Target, a helix-turn-helix protein from Cytophagales: MMAKRKTKSTKPILNRIKEVLEEQGKTQTWLAEKLDKDFVTVTRYVNNHRQPSLETLFEIGRVLRVNPKDLINY

Starting binder, a nanobody (VHH): QVQLVESGGGLVQPGGSLRLSCAASGIILERGIPGWYRQAPGKQRELVARSKTPSRTKYADSVKGRFTISRDNDKSTVYLQMNSLKPEDTAVYYCNIKYDDPDSDEPVHSWGQGTQVTVSS

This is the structural model for those sequences.
Amino acid sequence: MMAKRKTKSTKPILNRIKEVLEEQGKTQTWLAEKLDKDFVTVTRYVNNHRQPSLETLFEIGRVLRVNPKDLINY
Amino acid sequence: QVQLVESGGGLVQPGGSLRLSCAASGIILERGIPGWYRQAPGKQRELVARSKTPSRTKYADSVKGRFTISRDNDKSTVYLQMNSLKPEDTAVYYCNIKYDDPDSDEPVHSWGQGTQVTVSS
Repeated sequence: MMAKRKTKSTKPILNRIKEVLEEQGKTQTWLAEKLDKDFVTVTRYVNNHRQPSLETLFEIGRVLRVNPKDLINY
Repeated sequence: QVQLVESGGGLVQPGGSLRLSCAASGIILERGIPGWYRQAPGKQRELVARSKTPSRTKYADSVKGRFTISRDNDKSTVYLQMNSLKPEDTAVYYCNIKYDDPDSDEPVHSWGQGTQVTVSS
């Protein structure tokens, strides 16, 4: 177990925001700035520790120029 | 356990400068949002500066242009550079770090114990 923990979550992986950011070469900081949200809030979405609202998911889709359905892990 | 320890406070003349430090342990500072708050006697605690992203910072109107928040991730330390100090800046200054806890429904906040800044001639 790593000495500085809290990098592992038991919450389900419901979104693909991390993968889409990586595919586009965008950072979590870039996304936080585009959404006008603080970095910790966006990091929690990207790591699936908290899911965005549907409204926020659609906004992420607009910013990343992808269909919101492509941000859902089903 | 996250622990925050402030230092660098003291007595300074109007127009002077101080740099506050906040040593953070038990956390990867790079993954957190640091902030500074202050509380004068008989007043409510107020935001002084908070880093929303690594590149975007919110300052209280009363300190804009005079105070600068920064961090050194390698030293796990947050700073508040305070220039052109005024008597109304007299307060206890508190470090705060907001961070992600993957098992919590809300981000977590940790607070230091505070350091006294007194601006007096």

The target site combined helical residues (T29, A32, E33, F39, V40, T41 and R44) with loops carrying K37, D38, H49, R50 and a basic stretch from R5 to K11. The starting nanobody could not be placed on the target with confidence. Residues are numbered sequentially along each chain, not by an antibody scheme. All structures and binding outcomes here were predicted by computer rather than measured.

## Trial 1: Position 33

I33->T in CDR1 improved the modelled interface and became the baseline. The binder now adopted a defined pose, with T33 packing against target D38 and hydrogen-bonding to it. Threonine keeps isoleucine's branched shape but adds a hydroxyl, which probably suited the carboxylate better.

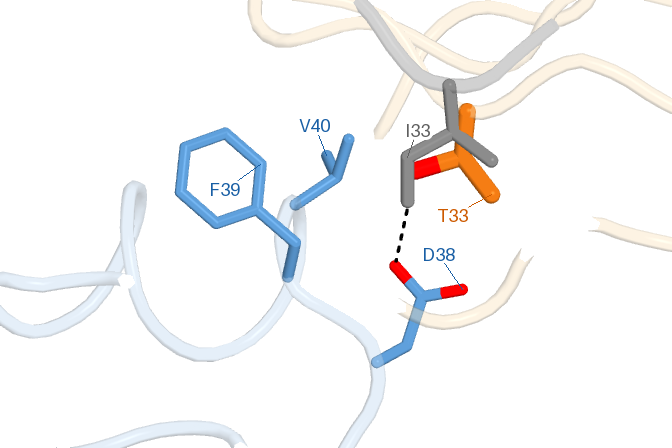
I33->T beside target D38, F39 and V40, with the old side chain gray, the new one orange and target residues blue. Each close-up shows one of several predicted models, with close polar atoms joined by dashes; a bond that most other predictions lack is treated as absent in the text.

## Trial 2: Three basic residues and a proline

With K52->L/R56->T/K98->L/P102->G, the modelled interface deteriorated, and the pose became uncertain. In the baseline, binder R56 and K98 had formed salt bridges with target D36 and D38, while K52 and P102 had made backbone hydrogen bonds to target F39 and S9. Removing positive charge near acidic residues was a plausible cause, although no substitution was isolated.

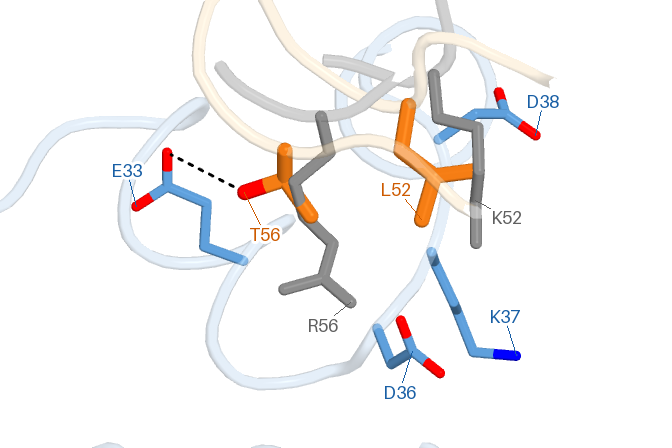
K52->L and R56->T near target E33, D36, K37 and D38.

## Trial 3: CDR2 and CDR3 together

T53->I/R56->G/D103->S/S104->E was expected to be a much weaker binder. Binder T53 had rested against target E33, R56 had paired with target D36, and the S104 backbone had bonded to target K11 and R44. No reliable pose remained to show which change mattered.

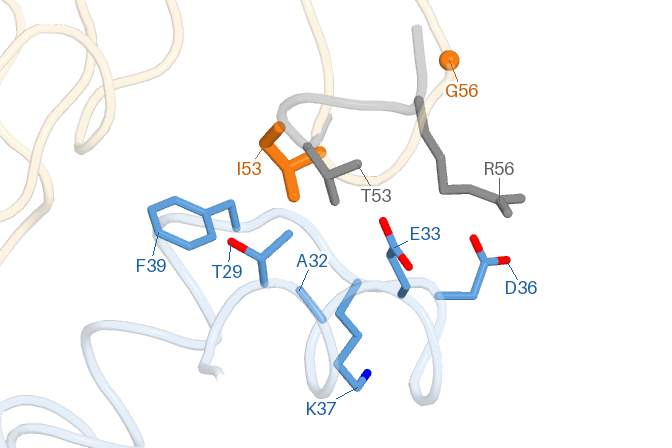
T53->I and R56->G near target T29, E33 and D36.

## Trial 4: Position 54

P54->T made the modelled interface deteriorate. The binder's proline had packed against target T29, whereas the threonine variant could not be placed reliably. Proline's rigid ring may have helped to shape CDR2.

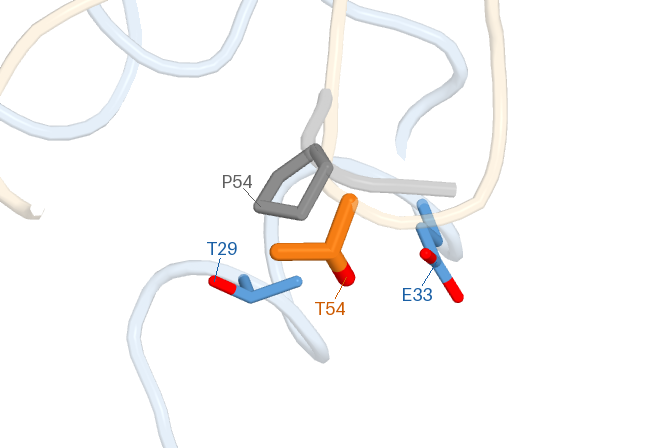
P54->T beside target T29 and E33.

## Trial 5: CDR1 and CDR2 together

The modelled interface deteriorated sharply with I28->T/S51->G/P54->D/S55->I, leaving no dependable pose. Binder I28 and S51 had lacked steady contacts, but S55 had hydrogen-bonded to target E33. Losing that hydroxyl and replacing the proline with an acid near the same glutamate could both have contributed.

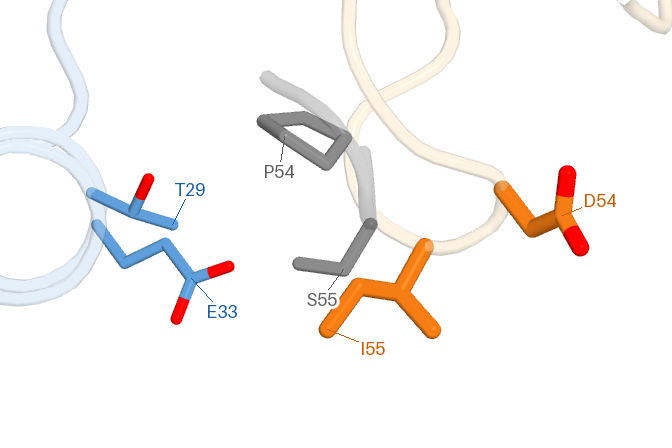
P54->D and S55->I near target T29 and E33, with the variant laid onto the baseline pose.

## Trial 6: Positions 32 and 107

G32->T/P107->V left predicted binding about the same and was not retained. Valine packed against target V40 and R44 as the proline had, suggesting that either small nonpolar residue fitted, while binder T32 only grazed the surface. CDR2 gained hydrogen bonds to the target backbone, but binder K98 lost its packing against target V40.

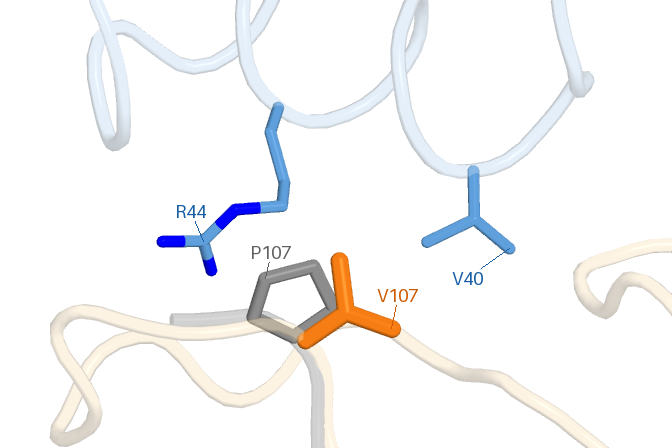
P107->V beside target V40 and R44.

## Trial 7: Positions 98 and 102

A weaker binder was expected from K98->W/P102->G in CDR3. Tryptophan lay against target D38 and V40 but could not reproduce lysine's salt bridge to the aspartate. Glycine lost the backbone bond to target S9 and most of the contact with target H49. Either loss could have been responsible.

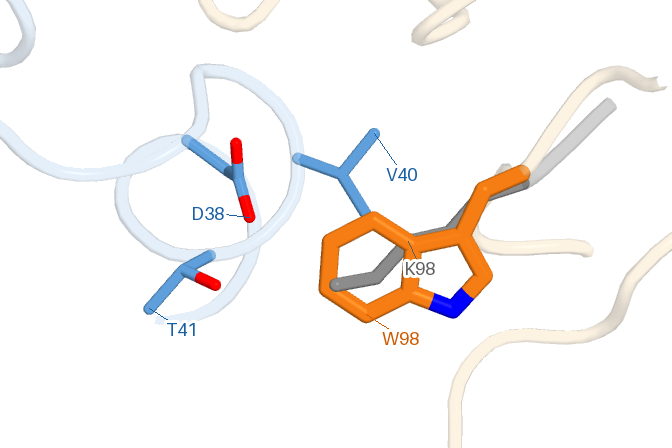
K98->W beside target D38, V40 and T41.

## Trial 8: Position 102

With P102->L alone, the modelled interface deteriorated. Proline had packed against target H49 and bonded through its backbone to target S9, but the leucine variant had no clear placement. In this background, CDR3 may have depended on proline's restraint.

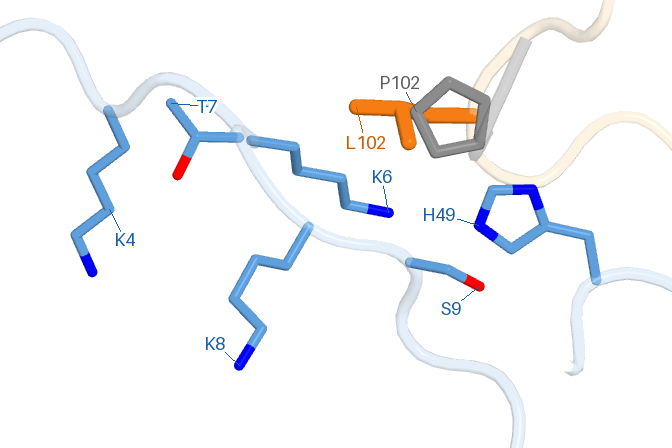
P102->L near target K6, T7, K8, S9 and H49.

## Trial 9: Position 26

G26->Y in CDR1 was expected to weaken binding. Neither glycine nor tyrosine touched the target consistently, so the contacts did not explain the result.

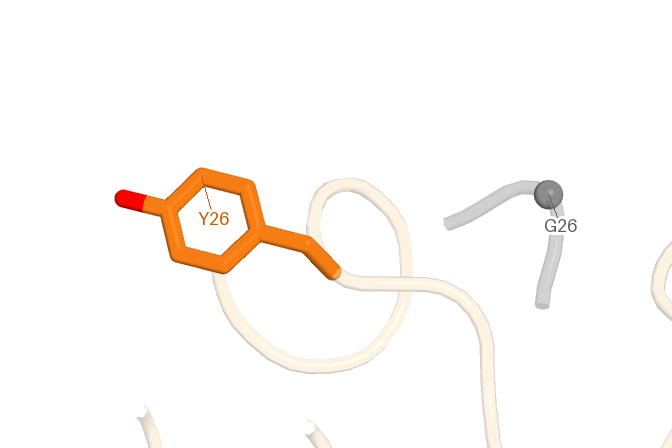
G26->Y, with the old binder laid onto the new pose and no target residue close enough to draw.

## Trial 10: Positions 32 and 52

G32->A/K52->N was expected to be a stronger binder and became the baseline. Binder N52 kept the backbone-to-backbone hydrogen bond with target F39 and added packing against target D38, while A32, like glycine, only brushed target V40. Binder T53 and K98 gained hydrogen bonds to target E33 and T41, although P54 and D100 lost packing against target T29 and T43. The compact amide may have fitted better than lysine, but its effect was not separated from alanine's.

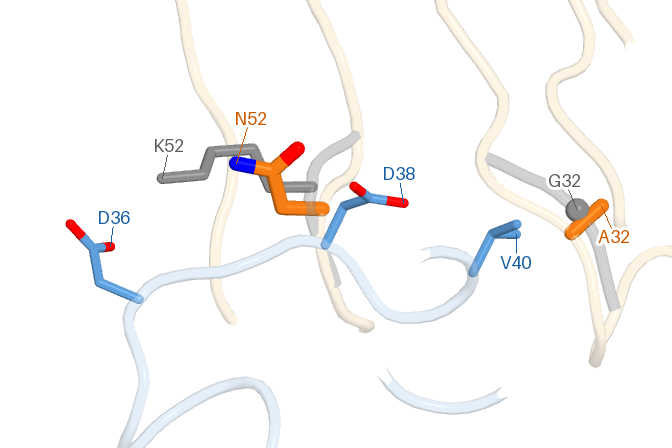
G32->A/K52->N near target D36, D38 and V40.

## Trial 11: Positions 56 and 102

R56->T/P102->L caused the modelled interface to deteriorate. In this baseline, binder R56 had packed against target E33 and bonded to its backbone, whereas the shorter threonine scarcely reached it. Leucine traded target H49 for the target's K6 to S9 stretch. Binder D103 gained bonds to target T10, but D101 lost its backbone bond to target R44, suggesting that the new packing had a cost.

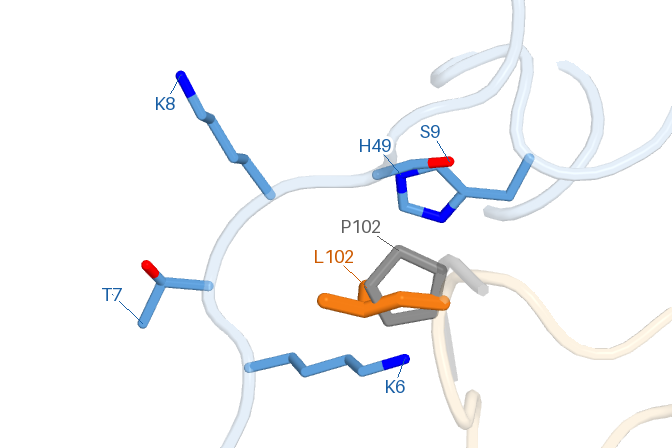
P102->L with target K6 to S9 and H49.

## Trial 12: Substitutions across the CDRs

Weaker binding was predicted for G26->N/S55->T/R56->Y/D103->P. Binder T55 preserved the hydrogen bond to target E33, and Y56 bonded to target D36, while N26 and P103 met target M1 and T7. However, binder D101 and S104 lost backbone bonds to target R44 and K11, perhaps because the added proline reshaped CDR3.

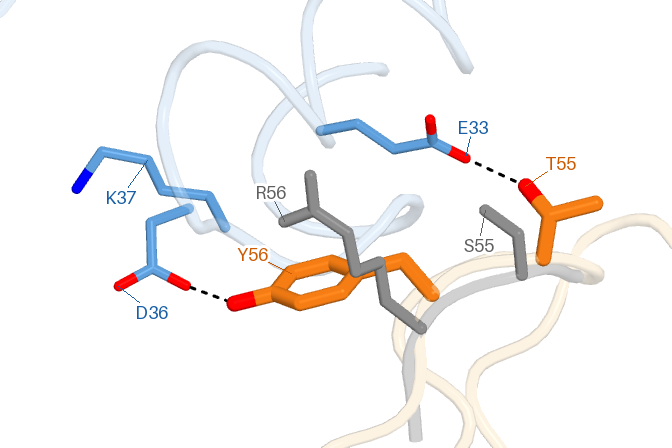
S55->T and R56->Y near target E33, D36 and K37.

## Trial 13: Positions 31 and 102

R31->K/P102->L made no appreciable difference to predicted binding, so the baseline stood. Leucine lay along target K6, T7 and K8, and binder D101 again lost its bond to target R44. In CDR1, lysine merely skimmed target F39 and V40, as arginine had.

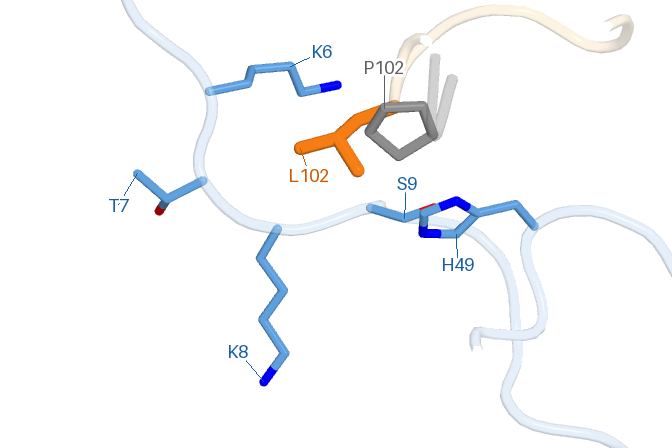
P102->L near the target's K6 to S9 stretch and H49.

## Trial 14: Position 102 revisited

When P102->L was made alone on this baseline, the modelled interface deteriorated greatly. Leucine contacted target T7, K8 and H49, but binder K98 and D101 lost hydrogen bonds to target T41 and R44. Comparison with trial 13 implied that R31->K offset leucine's cost, although its slight contacts did not reveal how.

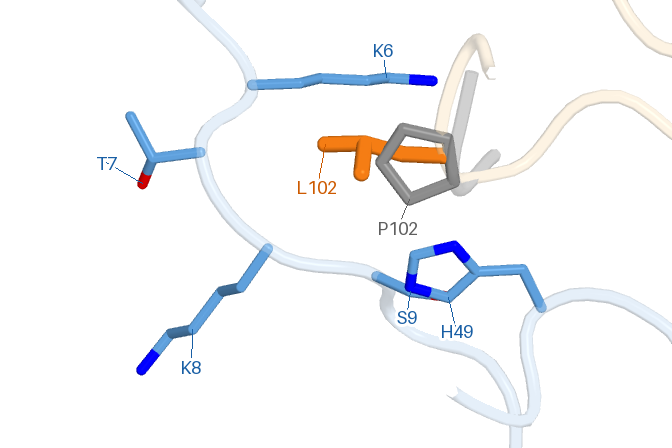
P102->L alongside target K6, T7, K8, S9 and H49.

## Trial 15: Positions 31, 57, 102 and 104

The modelled interface improved with R31->K/T57->S/P102->L/S104->E, and all four were carried forward. Leucine now spanned both target K6 to S9 and target H49. The backbone at binder position 104 switched its bonding from target K11 and R44 to H49. Binder T33 and D103 gained bonds to the backbones of target V40 and K6, although D101 still lost its bond to target R44.

Binder K31 remained peripheral, and S57 made no steady contact. Only T57->S/S104->E distinguished this variant from trial 13, so one or both apparently supplied the gain, perhaps by helping CDR3 accommodate leucine.

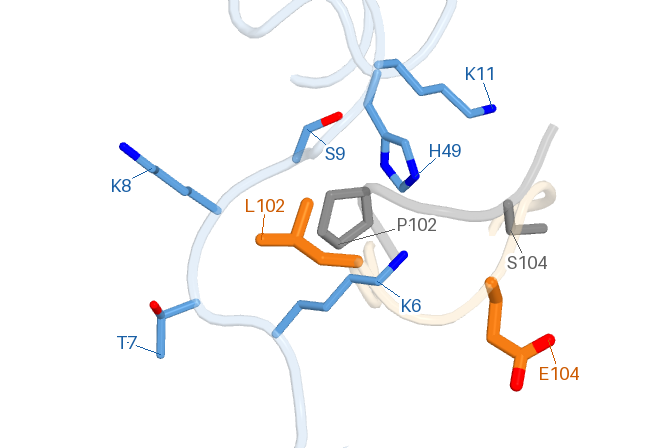
P102->L and S104->E near target K6 to S9, K11 and H49.

## Trial 16: Positions 102 and 105

L102->T/D105->R was expected to bind more weakly than the new baseline. The smaller threonine kept contact with target H49 but released target K6 to S9. Arginine retained the backbone bond to target R44 but forfeited aspartate's salt bridge with target K11. Both shorter reach and positive charge facing a basic surface probably worked against it.

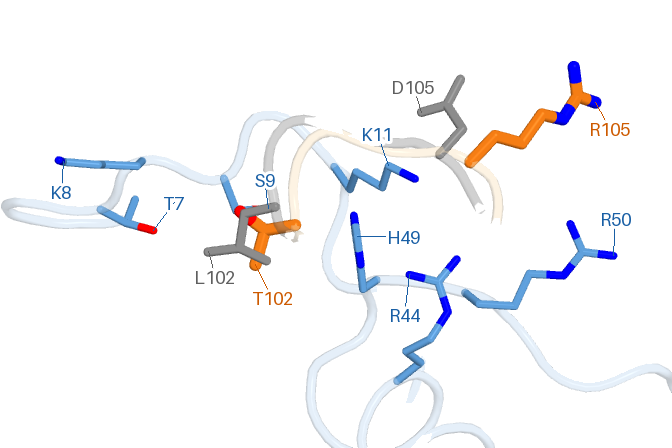
L102->T/D105->R near target K8, K11, R44 and H49.

## Trial 17: Position 33 revisited

T33->Q made the modelled interface deteriorate severely, and no convincing pose survived. Threonine had hydrogen-bonded to target D38 and the backbone of target V40. Glutamine is polar but longer, and the original isoleucine was branched but nonpolar, so the position appeared to need both compactness and a hydrogen-bonding group.

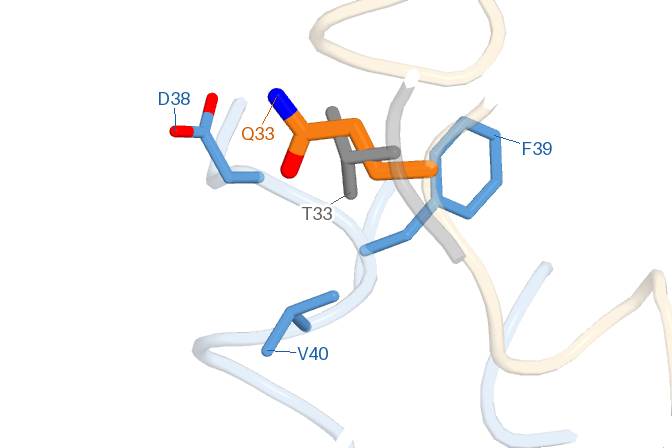
T33->Q beside target D38, F39 and V40.

## Trial 18: Positions 30, 52, 55 and 105

A far weaker binder was expected from E30->G/N52->R/S55->H/D105->S. Binder R52 formed salt bridges with target D36 and D38, H55 kept a bond to target E33, and position 30 stayed marginal. Yet binder T33 and K98 lost hydrogen bonds to target D38 and T41, and S105 lacked the salt bridge to target K11. The bulky arginine may have disturbed a polar network worth more than its new ion pairs, though it was not tested alone.

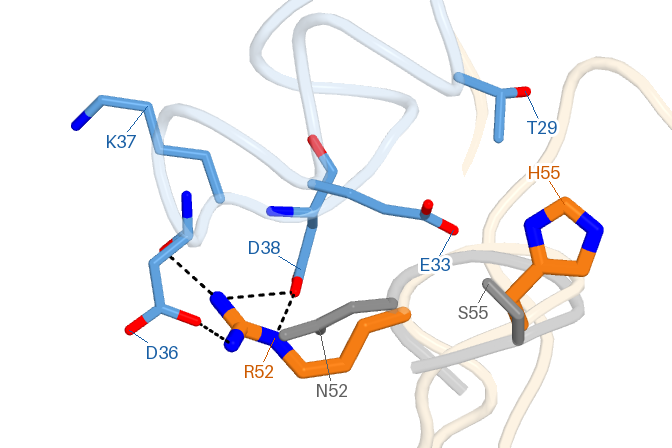
N52->R and S55->H near target E33, D36, K37 and D38.

## What the predictions favored

The best design came from trial 15 and carried R31->K/G32->A/I33->T/K52->N/T57->S/P102->L/S104->E. It was expected to be a far stronger binder than the starting nanobody, with moderate confidence in its modelled interface.

Final sequence: QVQLVESGGGLVQPGGSLRLSCAASGIILEKATPGWYRQAPGKQRELVARSNTPSRSKYADSVKGRFTISRDNDKSTVYLQMNSLKPEDTAVYYCNIKYDDLDEDEPVHSWGQGTQVTVSS

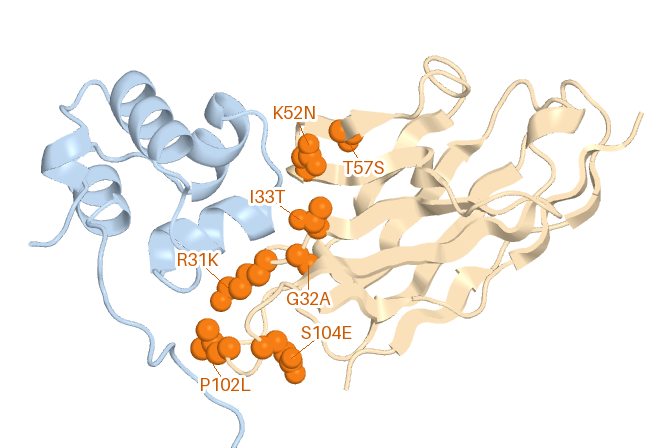
The final complex, with the target pale blue, the binder pale orange and side chains that differ from the start as orange spheres.

Around target D38, the predictions favored compact polar residues at binder positions 33 and 52, together with the salt bridge from binder K98. Threonine at 33 had the clearest support from single substitutions. Target E33 was met by the small hydrogen-bonding residues T53 and S55 of CDR2, with binder R56 packing alongside and P54 probably shaping the loop.

Toward the target's basic surface, the predictions favored an acidic CDR3, with binder D100 and D105 pairing with target R44 and K11. Binder D103 and E104 added hydrogen bonds, and a small nonpolar residue at 107 covered target R44. Leucine at 102 linked the target's N-terminal stretch to its H49, but was favored only alongside the other substitutions of trial 15.

The predictions argued against introducing that leucine alone, putting a longer or nonpolar residue at 33, replacing P54 or placing tyrosine at 26. Less directly, the combined substitutions argued against removing the charges of binder K98 and D105, or adding salt bridges at the expense of the hydrogen bonds around target D38.